Substitutions in a nanobody directed at a BON domain-containing protein

The target is a BON domain-containing protein from the Sinorhizobium/Ensifer group. Its sequence, which may cover just one domain, is: MFGLTFASHTTSQRYDIVGVMAVTTAIAYCENLTEIDISVTHERGVIYLDGVVPSITAWEEAQKVANEVTGSPIRNRLRVAS

The site centers on a largely nonpolar helical face running from target I17 to Y29. The binder is a nanobody (VHH) that meets it with all three CDR loops and several framework residues.

The starting design is: QVQLQESGGGTVQPGGSLKLSCSAAPESDLYGLIMGWFRQAPGQEREFVAGITLRKGRTYYADSVKGRFTISRDNAMNAVYLQMNSVKAEDTAVYYCAALFSRNPKSVANFEVYWGQGTQVTVSS

In silico complex, binder last:
Amino acid sequence: MFGLTFASHTTSQRYDIVGVMAVTTAIAYCENLTEIDISVTHERGVIYLDGVVPSITAWEEAQKVANEVTGSPIRNRLRVAS
Amino acid sequence: QVQLQESGGGTVQPGGSLKLSCSAAPESDLYGLIMGWFRQAPGQEREFVAGITLRKGRTYYADSVKGRFTISRDNAMNAVYLQMNSVKAEDTAVYYCAALFSRNPKSVANFEVYWGQGTQVTVSS
Repeated sequence: MFGLTFASHTTSQRYDIVGVMAVTTAIAYCENLTEIDISVTHERGVIYLDGVVPSITAWEEAQKVANEVTGSPIRNRLRVAS
Repeated sequence: QVQLQESGGGTVQPGGSLKLSCSAAPESDLYGLIMGWFRQAPGQEREFVAGITLRKGRTYYADSVKGRFTISRDNAMNAVYLQMNSVKAEDTAVYYCAALFSRNPKSVANFEVYWGQGTQVTVSS
């Protein structure tokens, strides 16, 4: 069972601390995204995804795996190259 | 459980170099996903510096350190290194090793987070 619970003094601070590394890892190990250069950054508690993906399916998968590993808001700025 | 041991911090002049080390002693049922470095200067949030995936060795850097810092690994020794070159005053911070390990090698979503104790880097003229 997936249970992404962070023990928290301040919940958003805890997510922000590991969020970039957690999302980077989720994307790096996602088979559908392995050849895609996706930039993961953090600013003011928000995680940003930037880059170019080959399809809307890849866009959606990046969003999905990022959401699975962090409670931080995700701003998905990936562009779809058709 | 994973124990992380950091070393290599200290005082360095602007433009100089310093190498940080972090070694991991994982239990046998833990699979390493990524190791890397965060830093925190006084009055600022802890920020990501660099990371390296343990399966494929893919590296990631914050924009502020690209071209100056290099992360590398030694899987035989369960260690990662941060080579800091061309250091600037803004690199002054406590540097923390961080690692994500999983008990299920098929799922990266069930990771456990491990932190080192931190090592001080001071860039001083």

Numbering is sequential along each chain and follows no antibody scheme. All structures, and every verdict on whether a substitution helps or harms binding, are computed rather than measured. Each step modifies the baseline, the best design so far, and its substitutions are dropped unless they improve on it.

Step 1, L100Y in CDR3, is computed to be strongly unfavorable. The leucine rests against target M21 and A22, whereas the tyrosine variant cannot be placed reliably on the target. The larger, hydroxyl-bearing ring probably fits poorly in this nonpolar space.

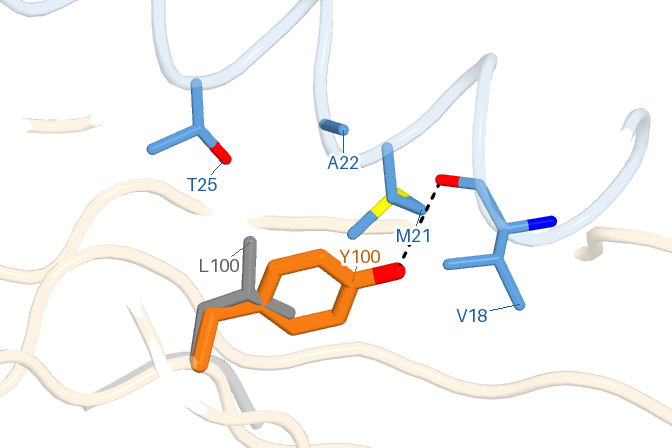
Binder L100Y, with the old side chain in gray, the new one in orange, and target V18, M21, A22 and T25 in blue. In every panel, a dashed line is a polar contact in that particular model; the text follows the consensus of the predictions, so the two can differ.

Step 2 combines T53R in CDR2 with F111L in CDR3 and scores far below the baseline. Binder T53 originally touches target Y29, and binder F111 lies against target A22 and V69. The variant has no dependable binding geometry, and either the added charge or the lost ring could be responsible.

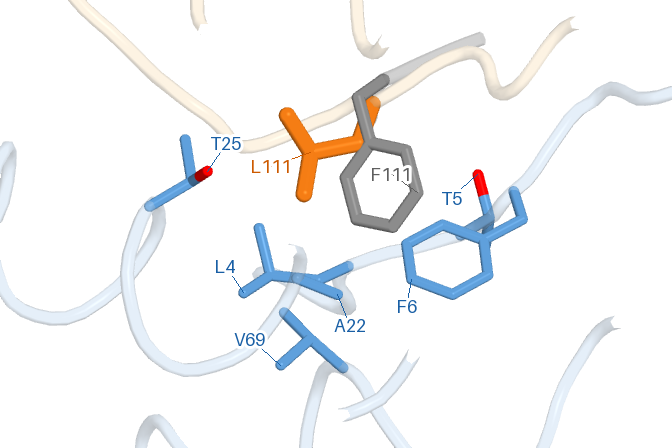
Binder F111L with target L4, A22, T25 and V69.

In step 3, L100R and A109G, both in CDR3, are predicted to impair binding severely. No convincing complex forms in the model. Binder A109 only grazes target L4, E68 and V69, so a charge replacing the leucine beside target M21 and A22 seems the likelier cause, although the pair does not establish this.

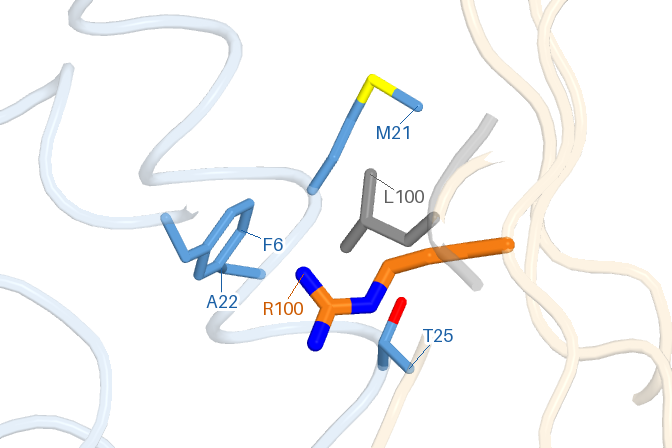
Binder L100R with target F6, M21, A22 and T25.

Step 4 makes A109G alone, and the modelled interaction gets weaker. Glycine still brushes target E68 and V69, so the contacts explain little, though the loop may become too flexible. The milder loss suggests that L100R adds its own penalty in step 3.

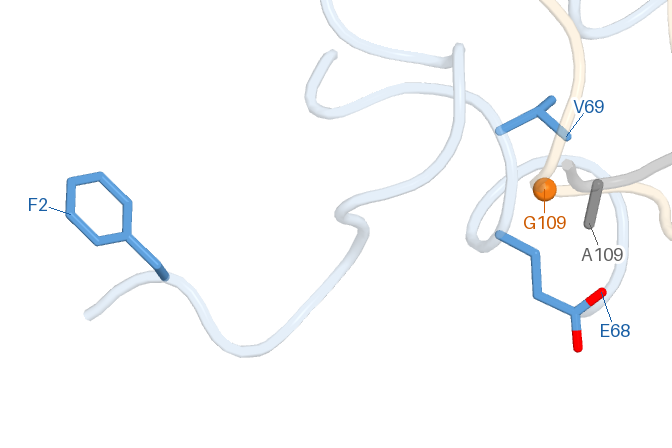
Binder A109G with target F2, E68 and V69.

Step 5, R55E in CDR2 with F111Q, is computed to be unfavorable. Binder position 55 keeps its packing and backbone hydrogen bond with target Y29. The glutamine leaves target V69, reaches L4 and T25, and hydrogen-bonds to the backbone of A22 as the binder shifts. That new bond evidently does not offset the costs of the pair.

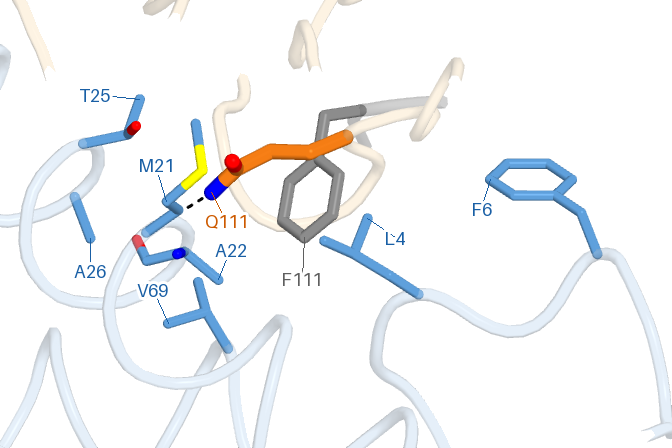
Binder F111Q with target L4, A22, T25 and V69.

With G36I in CDR1, step 6 scores below the baseline. The glycine lies just within reach of target M21, and the variant's placement is uncertain. A branched side chain may crowd the space that the methionine occupies.

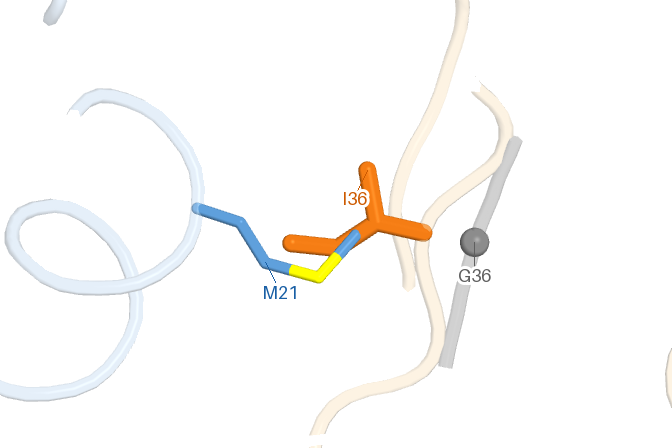
Binder G36I, laid onto the earlier design's pose, with target M21.

Step 7 pairs L54W in CDR2 with V108I in CDR3 and is predicted to impair binding. Binder position 54 only skims target Y29 with either side chain. Binder position 108 keeps target A26 but trades Y29 for T25 and V69, and the nanobody settles differently. Extra bulk at either position could drive that movement.

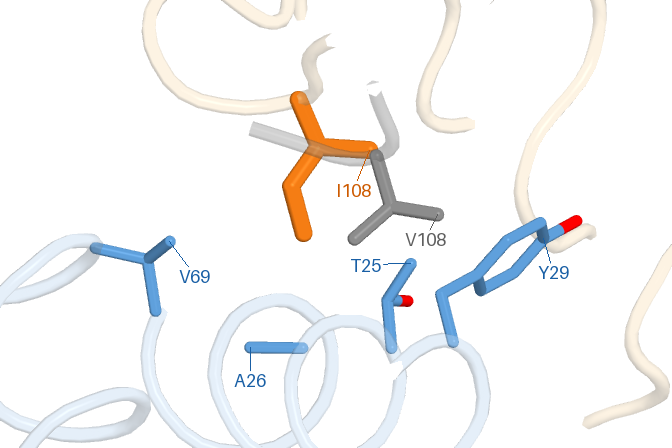
Binder V108I with target T25, A26, Y29 and V69.

In step 8, L33V in CDR1 and Y60F in CDR2 make the modelled interaction much weaker. Binder L33 originally contacts target T25 and Y29, with a backbone hydrogen bond to the latter, while binder Y60 meets target T24. The variant finds no reliable orientation, and the two effects cannot be separated.

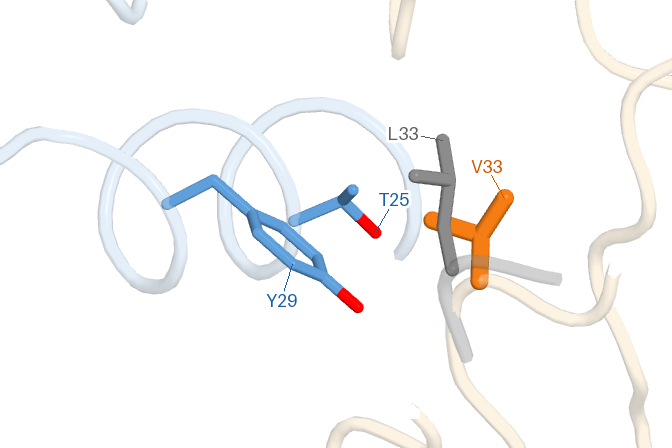
Binder L33V with target T25 and Y29.

Step 9, Y60V, is computed to be favorable and becomes the baseline. Valine retains target T24 and adds V20. Binder I34 and T53 now also reach target T24, and binder L54 gains a backbone hydrogen bond to target Y29. The smaller side chain seems to let the loops sit closer to the helix, outweighing the loss of binder R58's salt bridge to target D37 and binder F111's contact with target V69.

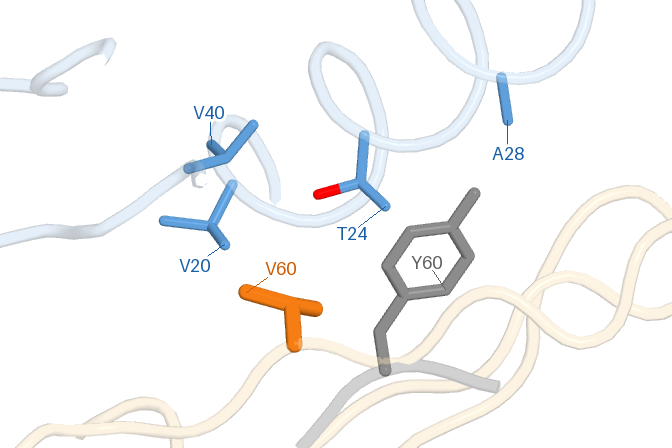
Binder Y60V with target V20, T24, A28 and V40.

Step 10 introduces F111N and V113L in CDR3 and scores far below the new baseline. Asparagine gives up target A22 without finding a stable partner, while leucine stays against target V18. The binder moves, and its T53, V60 and W115 lose target Y29, T24 and V18, respectively. A new hydrogen bond from binder R58 to the backbone of target I38 does not compensate.

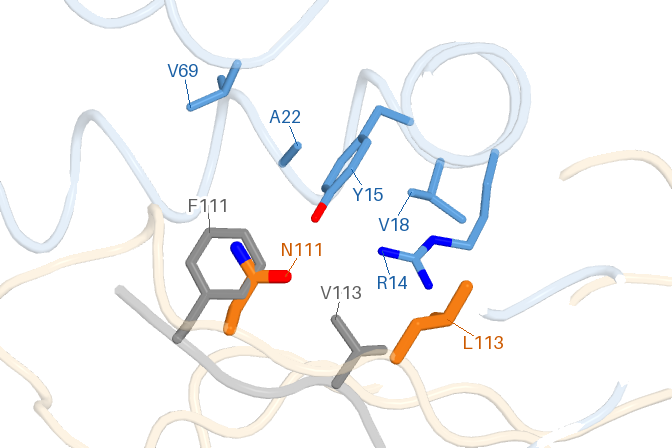
Binder V113L and F111N with target R14, Y15, V18, A22 and V69.

Step 11, L33I, is predicted to impair binding greatly. Isoleucine still touches target T25 and Y29, but binder positions 33 and 54 both lose their backbone hydrogen bonds to Y29, and binder T53 comes away from target T24 and Y29. Branching next to the backbone may distort the loop, which would also fit the valine in step 8.

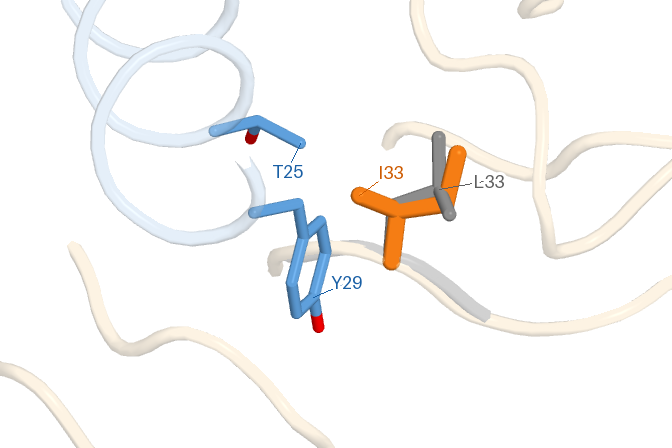
Binder L33I with target T25 and Y29, the old binder laid onto the new pose.

In step 12, L33F, the modelled interaction gets weaker. Phenylalanine preserves the packing with target T25 and Y29 and the backbone hydrogen bond, so the contacts do not explain the loss.

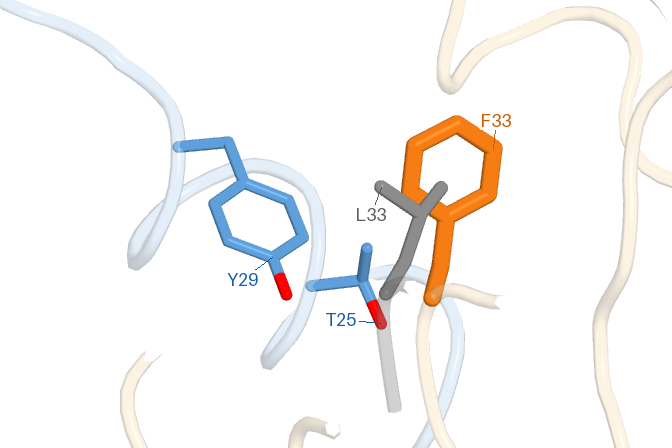
Binder L33F with target T25 and Y29.

Step 13, M35V in CDR1 with T53N, is computed to be highly unfavorable. In the baseline, binder M35 has only marginal contact with target M21, while binder T53 sits against target T24 and Y29. The variant yields no trustworthy complex. Altered packing inside the nanobody and greater polarity against the helix are both plausible causes.

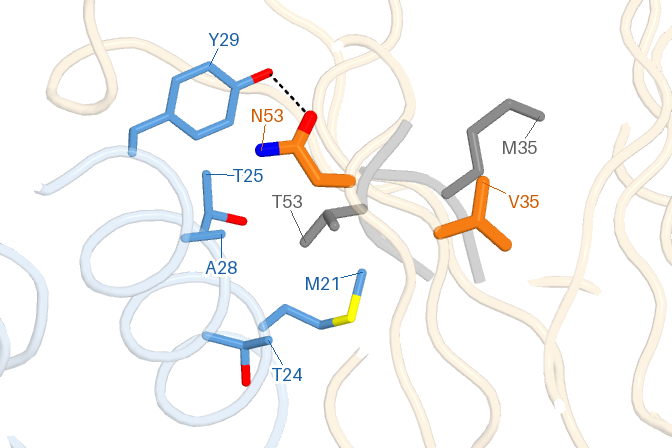
Binder T53N and M35V with target M21, T24, A28 and Y29.

Step 14 combines V60Q with F111Y and scores above the baseline, so both are carried forward. Glutamine keeps target T24, releases V20 and extends to strand residues S39 and V40, hydrogen-bonding to the V40 backbone. Tyrosine keeps target A22, regains V69 and hydrogen-bonds to its backbone. Each adds a polar link while still packing on the helix, and neither can be credited alone.

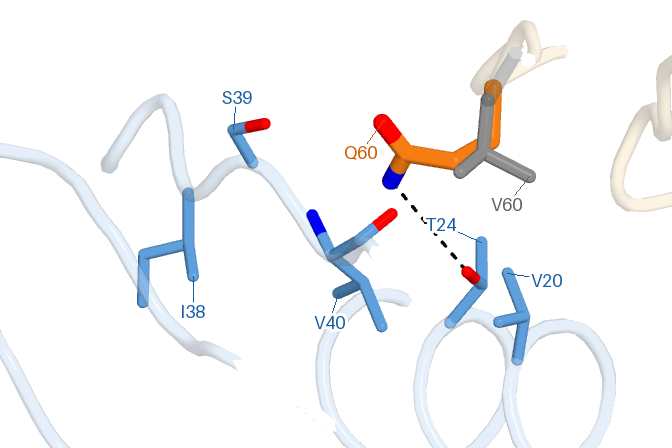
Binder V60Q with target V20, T24, I38, S39 and V40.

Step 15 makes V113L alone and is predicted to impair binding sharply. Both side chains contact target V18, which leaves the cause unclear, though the longer leucine may fit less well. This substitution could account for much of the loss in step 10.

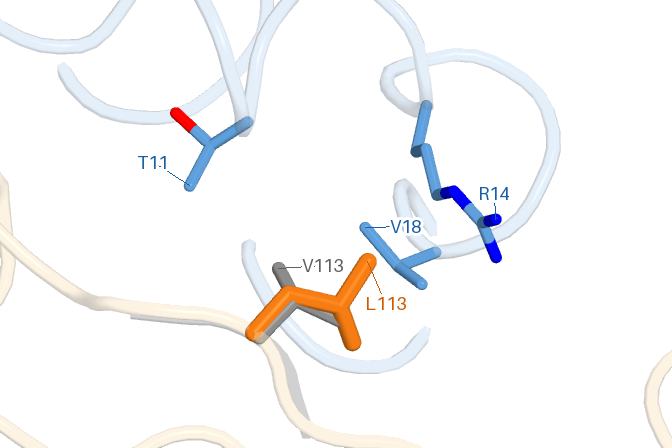
Binder V113L with target T11, R14 and V18.

With T53V in step 16, the modelled interaction gets stronger, and the substitution is kept. Valine meets the same target residues as threonine: T24, A28 and Y29. Exchanging a hydroxyl for a methyl group at similar size probably suits this mostly nonpolar patch. Binder K56 gains contact with target A28, although binder L33 and L54 lose their backbone hydrogen bonds to target Y29, and L33 no longer packs against it.

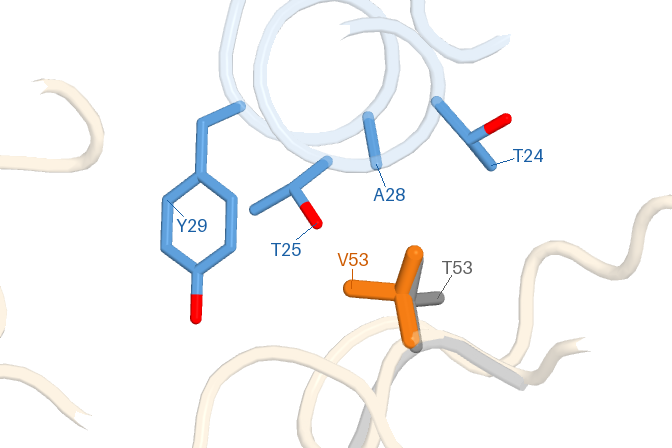
Binder T53V with target T24, T25, A28 and Y29.

The best design overall carries T53V, Y60Q and F111Y, and it scores far above the start with a confidently predicted interface. Its sequence is: QVQLQESGGGTVQPGGSLKLSCSAAPESDLYGLIMGWFRQAPGQEREFVAGIVLRKGRTQYADSVKGRFTISRDNAMNAVYLQMNSVKAEDTAVYYCAALFSRNPKSVANYEVYWGQGTQVTVSS

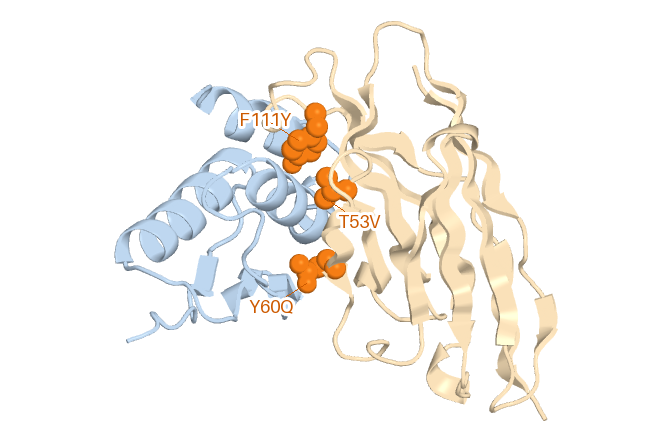
The final complex, with the target in pale blue, the binder in pale orange, and the T53V, Y60Q and F111Y side chains as orange spheres.

For this target, the predictions favor a closely fitted nonpolar surface along the helix. Binder I34, F38, F48, L100, V113 and W115 cover target I17, V18, V20, M21 and A22, while binder V53 and V108 flank the stretch from target T24 to Y29. Binder position 53 does best with a small nonpolar side chain. Position 111 appears to prefer an aromatic ring against target A22, although it is never varied alone.

Polar groups are favored at the edges, where they can reach target backbone. In the final model, binder Q60 hydrogen-bonds to target I38 and V40, binder Y111 to target V69, and binder R58 to target L33, T34 and I36.

Within the binder, the predictions argue against added bulk at G36, L100 and V113, glycine at A109, and isoleucine or phenylalanine at L33. Charged or more polar residues at position 53 also look unfavorable, though only paired substitutions support this. Side-chain shape seems to matter as much as hydrophobicity, since even L33I and V113L carry large computed penalties.